Q: The target is the ribosomal processing cysteine protease Prp from Fusobacteriaceae: MTEVVIIRKEGRIVFFSAEGHAGFAEHGEDIVCAALSTALQFPIAHLDEVLDIVPRYEISEDGLLKVDFRGVDLKGNDRELNVLLEMMYLTVKQLAREYSEFIKLVEKEEK

The starting binder is a nanobody: QVQLVESGGGLVQPGRSLRLSCAASGYGSFYIYRAWYRQAPGKQRELVASILGRRQTTYADSVKGRFTISRDNGKNTVYLQMNSLKPEDTAVYYCNVDLGGYWGQGTQVTVSS

Modelled complex:
Amino acid sequence: MTEVVIIRKEGRIVFFSAEGHAGFAEHGEDIVCAALSTALQFPIAHLDEVLDIVPRYEISEDGLLKVDFRGVDLKGNDRELNVLLEMMYLTVKQLAREYSEFIKLVEKEEK
Amino acid sequence: QVQLVESGGGLVQPGRSLRLSCAASGYGSFYIYRAWYRQAPGKQRELVASILGRRQTTYADSVKGRFTISRDNGKNTVYLQMNSLKPEDTAVYYCNVDLGGYWGQGTQVTVSS
């Protein structure tokens, strides 16, 4: 079971994380892992080239991913980044619906 | 399924260089994040270098300035160029992808006089 956490502030995604995916090398689960990993990394993998944004992220050997935009210089591309993050969110939400035995989505609001 | 194969390890003298390769196959091309870890005998596995996308890299303090991670987009391969090798770099080096938890078999690097 992978838990994905989405944190919003003032209606915009400012943080997301995924945890609990370590050891998913077994037959049959690989495609779900690949789909989720691709969806989560999509909005950050090329941000420096596309929006001149350097994402702040942490990835551990245990399969923890944390991405935090609070305090990151968005170079005036806040709206564009929000579009990418909402696209990621809707994709992950659909994956969590279709693969609820493997993916749990948690949404939080920050003051 | 994801398969990761490390290569390029060996026995070298201090001050020399090696280049490690990690080839990914199966679903491995979907993983945008790649990392090199190493584990010396009796020690915990540690992050050496990582790459997100084409050029967003990180390095352990102990290897900064000496090691360079890179990737070949056309070959689905990630490299670790290791220069100015020291005896303290002796370890098994592993390639890893993030949320998939996939690891290669490792490649031994031994730096000895």

Where do they meet?

A: Numbering each chain sequentially, without an antibody scheme, the binder's CDR1 and CDR3 loops lie along the target's helical stretch from Asp30 to Ala45. CDR2 reaches the target's acidic Asp48 and Glu49, and a target strand bearing Tyr57 and Ile59 offers hydrophobic surface. All structures and binding effects here are computed predictions, not experimental findings.

Q: What happens with binder tyrosine 31 to isoleucine and tyrosine 102 to glutamate?

A: The mutant is predicted to bind more weakly than the start. Tyr31 rests on the target's Ala34 and Ser37, while Tyr102 touches target Ala25 and hydrogen-bonds to Asp30. Glutamate might repel that aspartate, but the mutant has no reliable pose, and either mutation could be responsible.

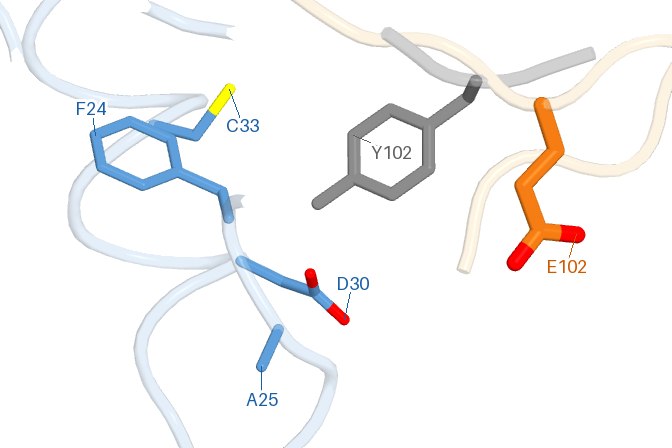
Tyrosine 102 to glutamate, with the old side chain gray, the new one orange, and target residues including Ala25 and Asp30 blue. The close-ups each come from a single predicted structure, whose polar contacts are dashed; the discussion ignores those that don't recur across predictions.

Q: And isoleucine 32 to valine?

A: It is expected to reduce affinity. Ile32 sits against the target's Gln41 and Ala45. Valine is one carbon smaller, but it cannot be placed with confidence, so the contacts leave the loss unexplained.

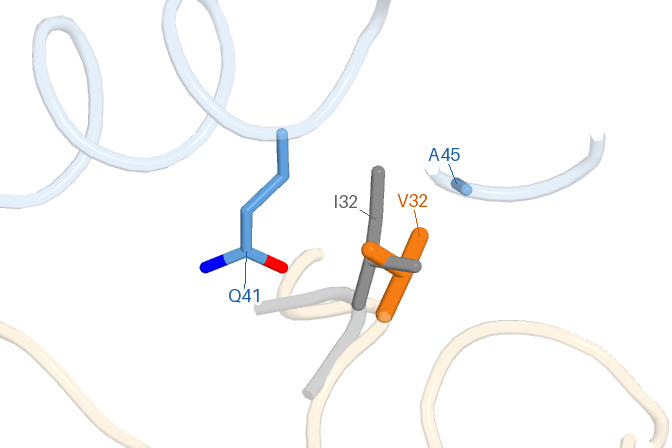
Isoleucine 32 to valine, beside target Gln41 and Ala45.

Q: What about tyrosine 102 to alanine alone?

A: That is predicted to be deleterious. No dependable pose emerges, but alanine has neither the ring that covers target Ala25 and Asp30 nor a hydroxyl to offer the aspartate, so those interactions probably help.

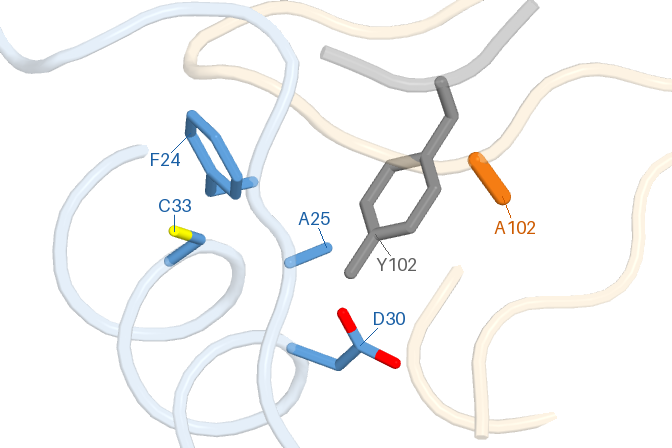
Tyrosine 102 to alanine, near target Ala25 and Asp30.

Q: Leucine 52 to alanine, with aspartate 98 to methionine?

A: Weaker binding is predicted. Leu52 nestles among target Ile44, Ala45 and Tyr57, and Asp98 hydrogen-bonds to target Ser37 and Gln41. The pair plausibly sacrifices both hydrophobic and polar contact, though its new arrangement is uncertain.

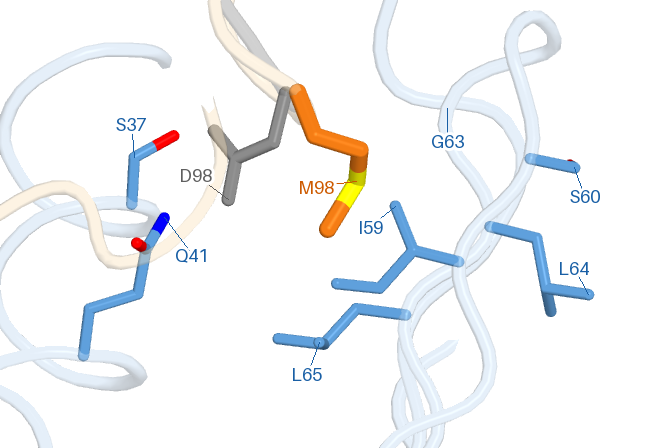
Aspartate 98 to methionine, with target Ser37, Gln41 and Ile59.

Q: How do serine 50 to aspartate and tyrosine 102 to tryptophan fare?

A: Together they are expected to reduce affinity. Ser50 only grazes target Tyr57, so aspartate may bring an unpaired charge to the interface, while tryptophan may not reproduce Tyr102's bond to target Asp30. Without a trustworthy pose, both ideas are conjecture.

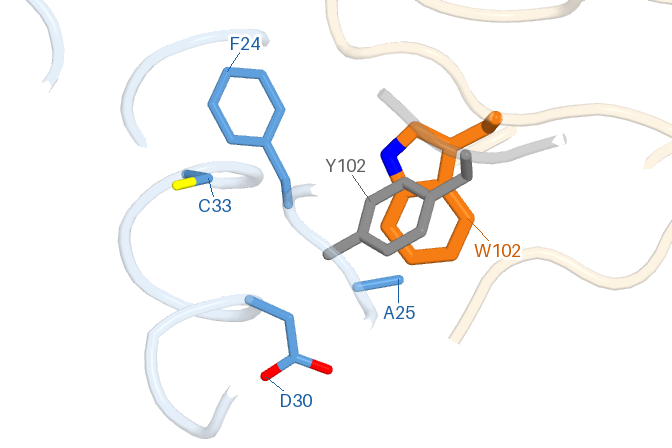
Tyrosine 102 to tryptophan, near target Ala25 and Asp30.

Q: What does glutamine 56 to alanine do?

A: It is predicted to be neutral, so the start remains the running best. Gln56's hydrogen bonds to the backbone of target Ile44 and Ala45 disappear, and the binder shifts, losing contacts at target Asp30 and Ile31. In apparent compensation, the backbones of binder Ser50, Ile51 and Ala56 bond to target Tyr57.

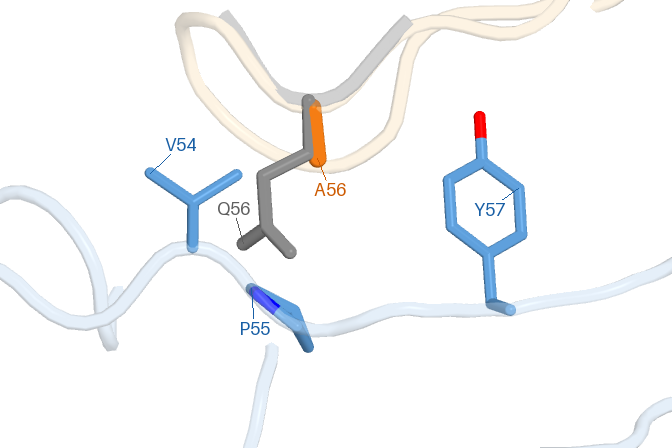
Glutamine 56 to alanine, with the old binder laid onto the new pose beside target Val54, Pro55 and Tyr57.

Q: And tyrosine 31 to phenylalanine plus glutamine 56 to glycine?

A: This mutant is predicted to bind more weakly. It removes a hydroxyl from the ring lying on target Ala34 and Ser37, along with the side chain bonding to target Ile44 and Ala45. Glycine might also loosen CDR2, but the pose is unresolved.

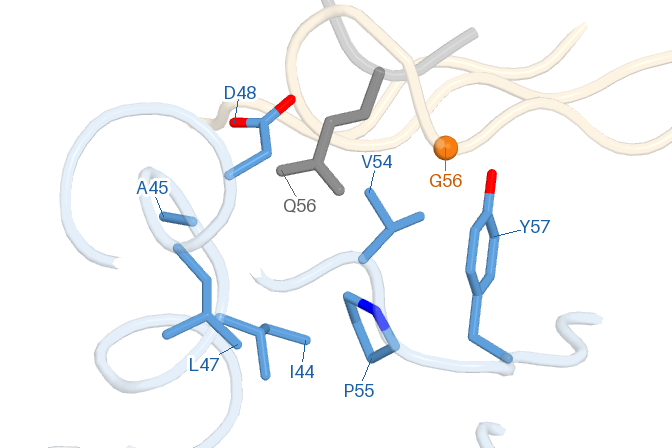
Glutamine 56 to glycine, with target Ile44, Ala45, Asp48 and Pro55.

Q: Tyrosine 27 to histidine, with leucine 99 to aspartate?

A: The pair is predicted to be strongly deleterious. Tyr27 leans on target Asp30, Ile31 and Ala34, and Leu99 on target Ala18, His21 and Ser37. Burying a charge in leucine's place could be costly, although no credible pose supports that and histidine may contribute.

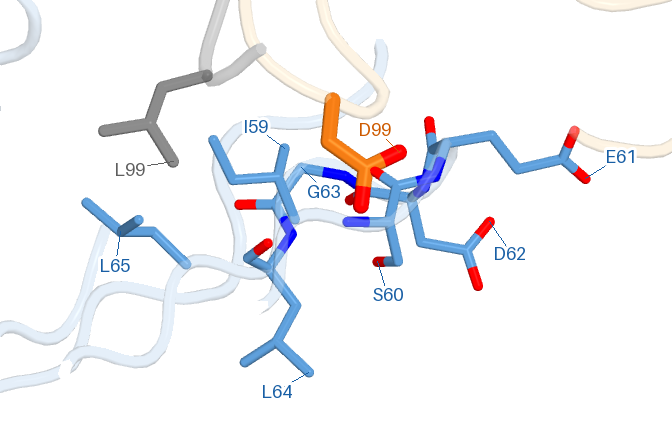
Leucine 99 to aspartate, with the mutant laid onto the earlier pose and target Ile59 through Leu65 drawn.

Q: What of tyrosine 31 to asparagine and tyrosine 102 to leucine?

A: They are expected to reduce affinity, leaving the start in place. The aromatic rings against target Ala34 and Ala25 are gone, and leucine's side chain cannot hydrogen-bond to target Asp30. Where the replacements sit is unclear.

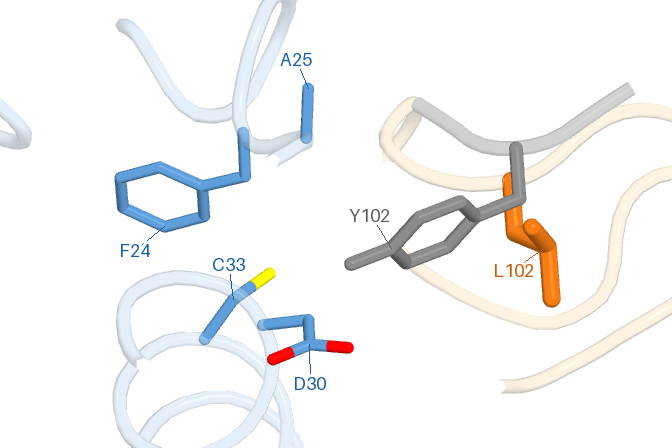
Tyrosine 102 to leucine, near target Ala25 and Asp30.

Q: Isoleucine 32 to serine, with aspartate 98 to tryptophan?

A: This mutant is predicted to bind more tightly and becomes the running best. Trp98 trades aspartate's hydrogen bonds for broad packing between helix and strands, on target Ala18, Ser37, Leu40, Gln41, Ile59 and Leu65, and bonds to the backbone of target Gly63. Ser32 gives up isoleucine's packing but bonds through its backbone to target Gln41. Filling that largely hydrophobic pocket is a plausible benefit, though neither mutation is tested alone.

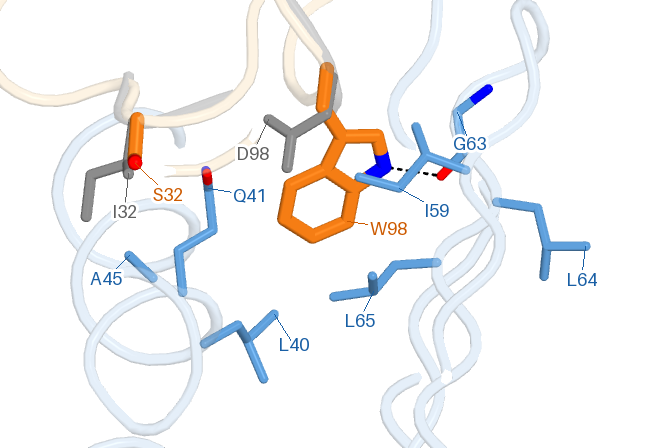
Aspartate 98 to tryptophan and isoleucine 32 to serine, with target Leu40, Gln41, Ile59 and Leu65.

Q: How about leucine 52 to phenylalanine and glycine 53 to leucine?

A: Far weaker binding is predicted than for the running best. Leu52 already fits against target Ile44, Ala45 and Tyr57, and Gly53 just brushes target Ala45 and His46. Enlarging both may crowd the helix, though the mutant cannot be reliably positioned.

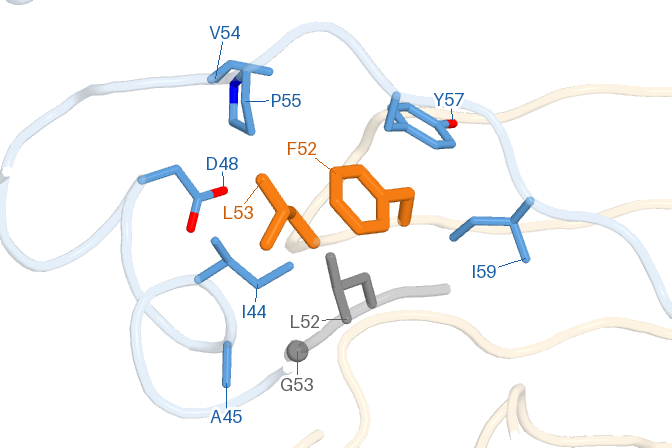
Leucine 52 to phenylalanine and glycine 53 to leucine, near target Ile44, Ala45 and Tyr57.

Q: And glutamine 56 to asparagine with threonine 58 to asparagine?

A: They are expected to enhance affinity, and both join the running best. The shorter Asn56 releases target Ile44, Ala45 and Asp48 and bonds to the backbone of target Pro55, keeping its own backbone bond to Tyr57. Thr58 has no steady contact, whereas Asn58 touches target Tyr57 and bonds to its backbone. Amides can both donate and accept hydrogen bonds, which may suit this exposed backbone.

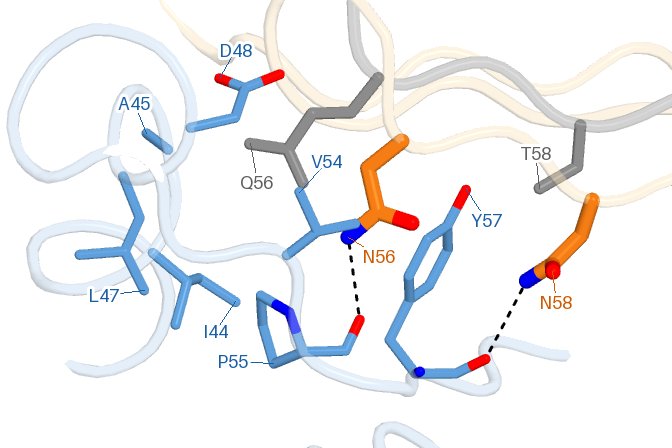
Glutamine 56 to asparagine and threonine 58 to asparagine, with target Val54, Pro55 and Tyr57.

Q: What does tyrosine 33 to isoleucine do?

A: It is predicted to be strongly beneficial and is carried forward. Like tyrosine, Ile33 lies against target Tyr57 and Ile59, but it also restores a backbone bond to target Gln41 lost in the previous step. Binder Ser32 bonds to Gln41 too, and binder Leu47 and Ser50 gain packing on the strand, although some bonds to target Ala45 and Gly63 go. The smaller side chain probably lets the surfaces settle closer.

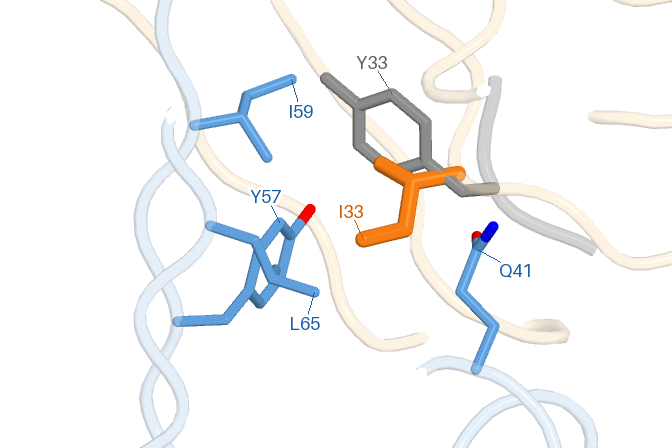
Tyrosine 33 to isoleucine, among target Gln41, Tyr57, Ile59 and Leu65.

Q: Asparagine 56 to alanine, plus glycine 100 to serine?

A: The mutant is predicted to bind more weakly. Ala56 keeps the backbone bond to target Tyr57 but loses asparagine's bond to Pro55. Gly100 skims target His21 and Cys33, and serine finds no steady partner. Alanine at 56 is neutral in the starting design, so any cost here may depend on replacing asparagine.

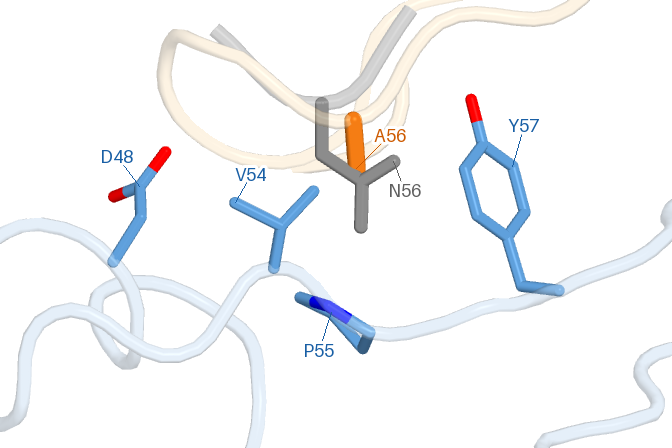
Asparagine 56 to alanine, beside target Val54, Pro55 and Tyr57.

Q: What about isoleucine 33 to valine and leucine 99 to asparagine?

A: Predicted affinity is essentially unchanged, and the running best stands. Val33 preserves isoleucine's contacts with target Gln41, Tyr57 and Ile59, and Asn99 touches target Ser37 as leucine does. A small branched residue at 33 and an uncharged polar one at 99 appear tolerable together.

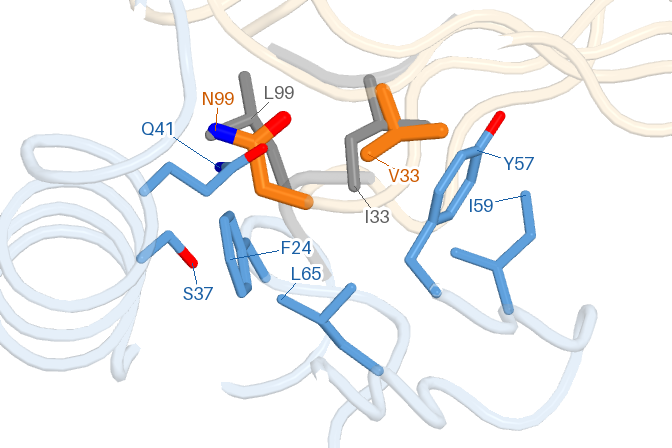
Isoleucine 33 to valine and leucine 99 to asparagine, with target Ser37, Gln41, Tyr57 and Ile59.

Q: Leucine 52 to phenylalanine, with arginine 54 to tryptophan?

A: That combination is expected to reduce affinity. Phe52 adds contact with target Gln41 and Ala45 but loses leucine's backbone bond to Tyr57. Trp54 hydrogen-bonds to target Glu49 yet, being uncharged, cannot replace arginine's salt bridge. The added packing apparently does not repay these losses.

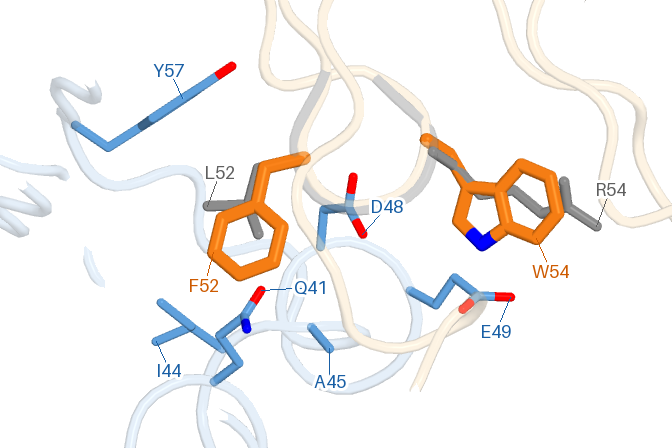
Leucine 52 to phenylalanine and arginine 54 to tryptophan, near target Ile44, Glu49 and Tyr57.

Q: And tyrosine 27 to phenylalanine with isoleucine 33 to phenylalanine?

A: This mutant is predicted to bind much more weakly. Without its hydroxyl, residue 27 loses the bond to target Thr38 and keeps no steady contact. Phe33 reaches target Leu65 but forfeits the backbone bond to Gln41. An aromatic ring may again be too bulky at 33, though the two effects cannot be separated.

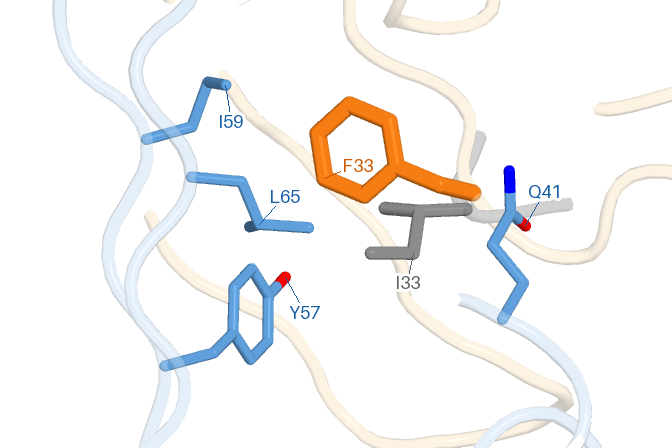
Isoleucine 33 to phenylalanine, among target Gln41, Tyr57, Ile59 and Leu65.

Q: How do glycine 53 to tyrosine and asparagine 58 to isoleucine fare?

A: They are predicted to be strongly deleterious. Tyr53 gains packing on target His46 and Glu49, but Ile58 cannot make asparagine's bond to the backbone of target Tyr57, and binder Ser50 loses contacts there too. Bulk against the helix may pry CDR2 away from the strand.

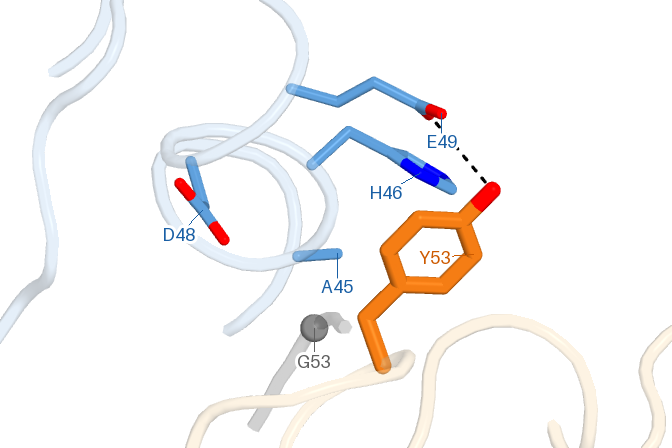
Glycine 53 to tyrosine, beside target Ala45, His46, Asp48 and Glu49.

Q: Isoleucine 33 to leucine, with glycine 53 to threonine?

A: Reduced affinity is expected. Leu33 keeps isoleucine's contacts and adds target Leu65, while Thr53 bonds to target Asp48. However, binder Ser32 loses its bond to target Gln41, and binder Arg54 its backbone bond to Asp48, so the local gains may come at their neighbours' expense.

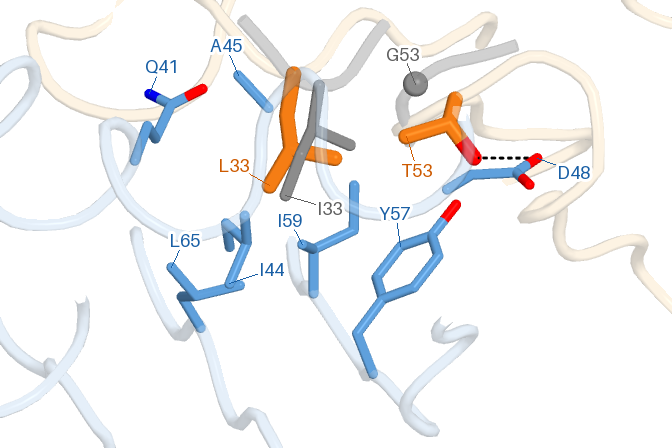
Isoleucine 33 to leucine and glycine 53 to threonine, with target Gln41, Asp48, Tyr57 and Leu65.

Q: Which design comes out best overall?

A: The one carrying isoleucine 32 to serine, tyrosine 33 to isoleucine, glutamine 56 to asparagine, threonine 58 to asparagine and aspartate 98 to tryptophan. It is predicted to bind far more tightly than the start, with a confidently modelled interface.

Its sequence is: QVQLVESGGGLVQPGRSLRLSCAASGYGSFYSIRAWYRQAPGKQRELVASILGRRNTNYADSVKGRFTISRDNGKNTVYLQMNSLKPEDTAVYYCNVWLGGYWGQGTQVTVSS

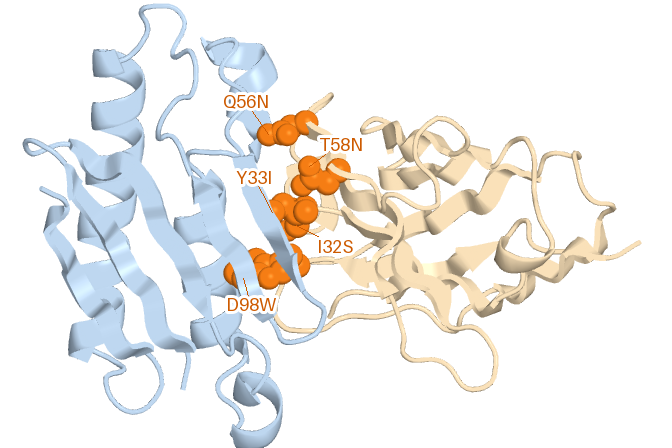
The final complex, with the target pale blue, the binder pale orange and side chains differing from the start as orange spheres.

Q: So what does this target want from a binder?

A: The predictions favor tryptophan at binder position 98, in the pocket by target Leu40, Ile59 and Leu65, accompanied by serine at 32. The clearest single preference is compact isoleucine at 33, against target Tyr57 and Ile59, with valine apparently tolerated. In CDR2, they favor asparagines at 56 and 58 to bond with target backbone, leucine at 52 for packing, and arginine at 54 opposite target Glu49. Binder Tyr27 and Tyr102 look worth keeping.

They disfavor aromatic bulk at 33 or 52, replacing glycine at 53, and aspartate at 99, although most of those cautions rest on paired mutations.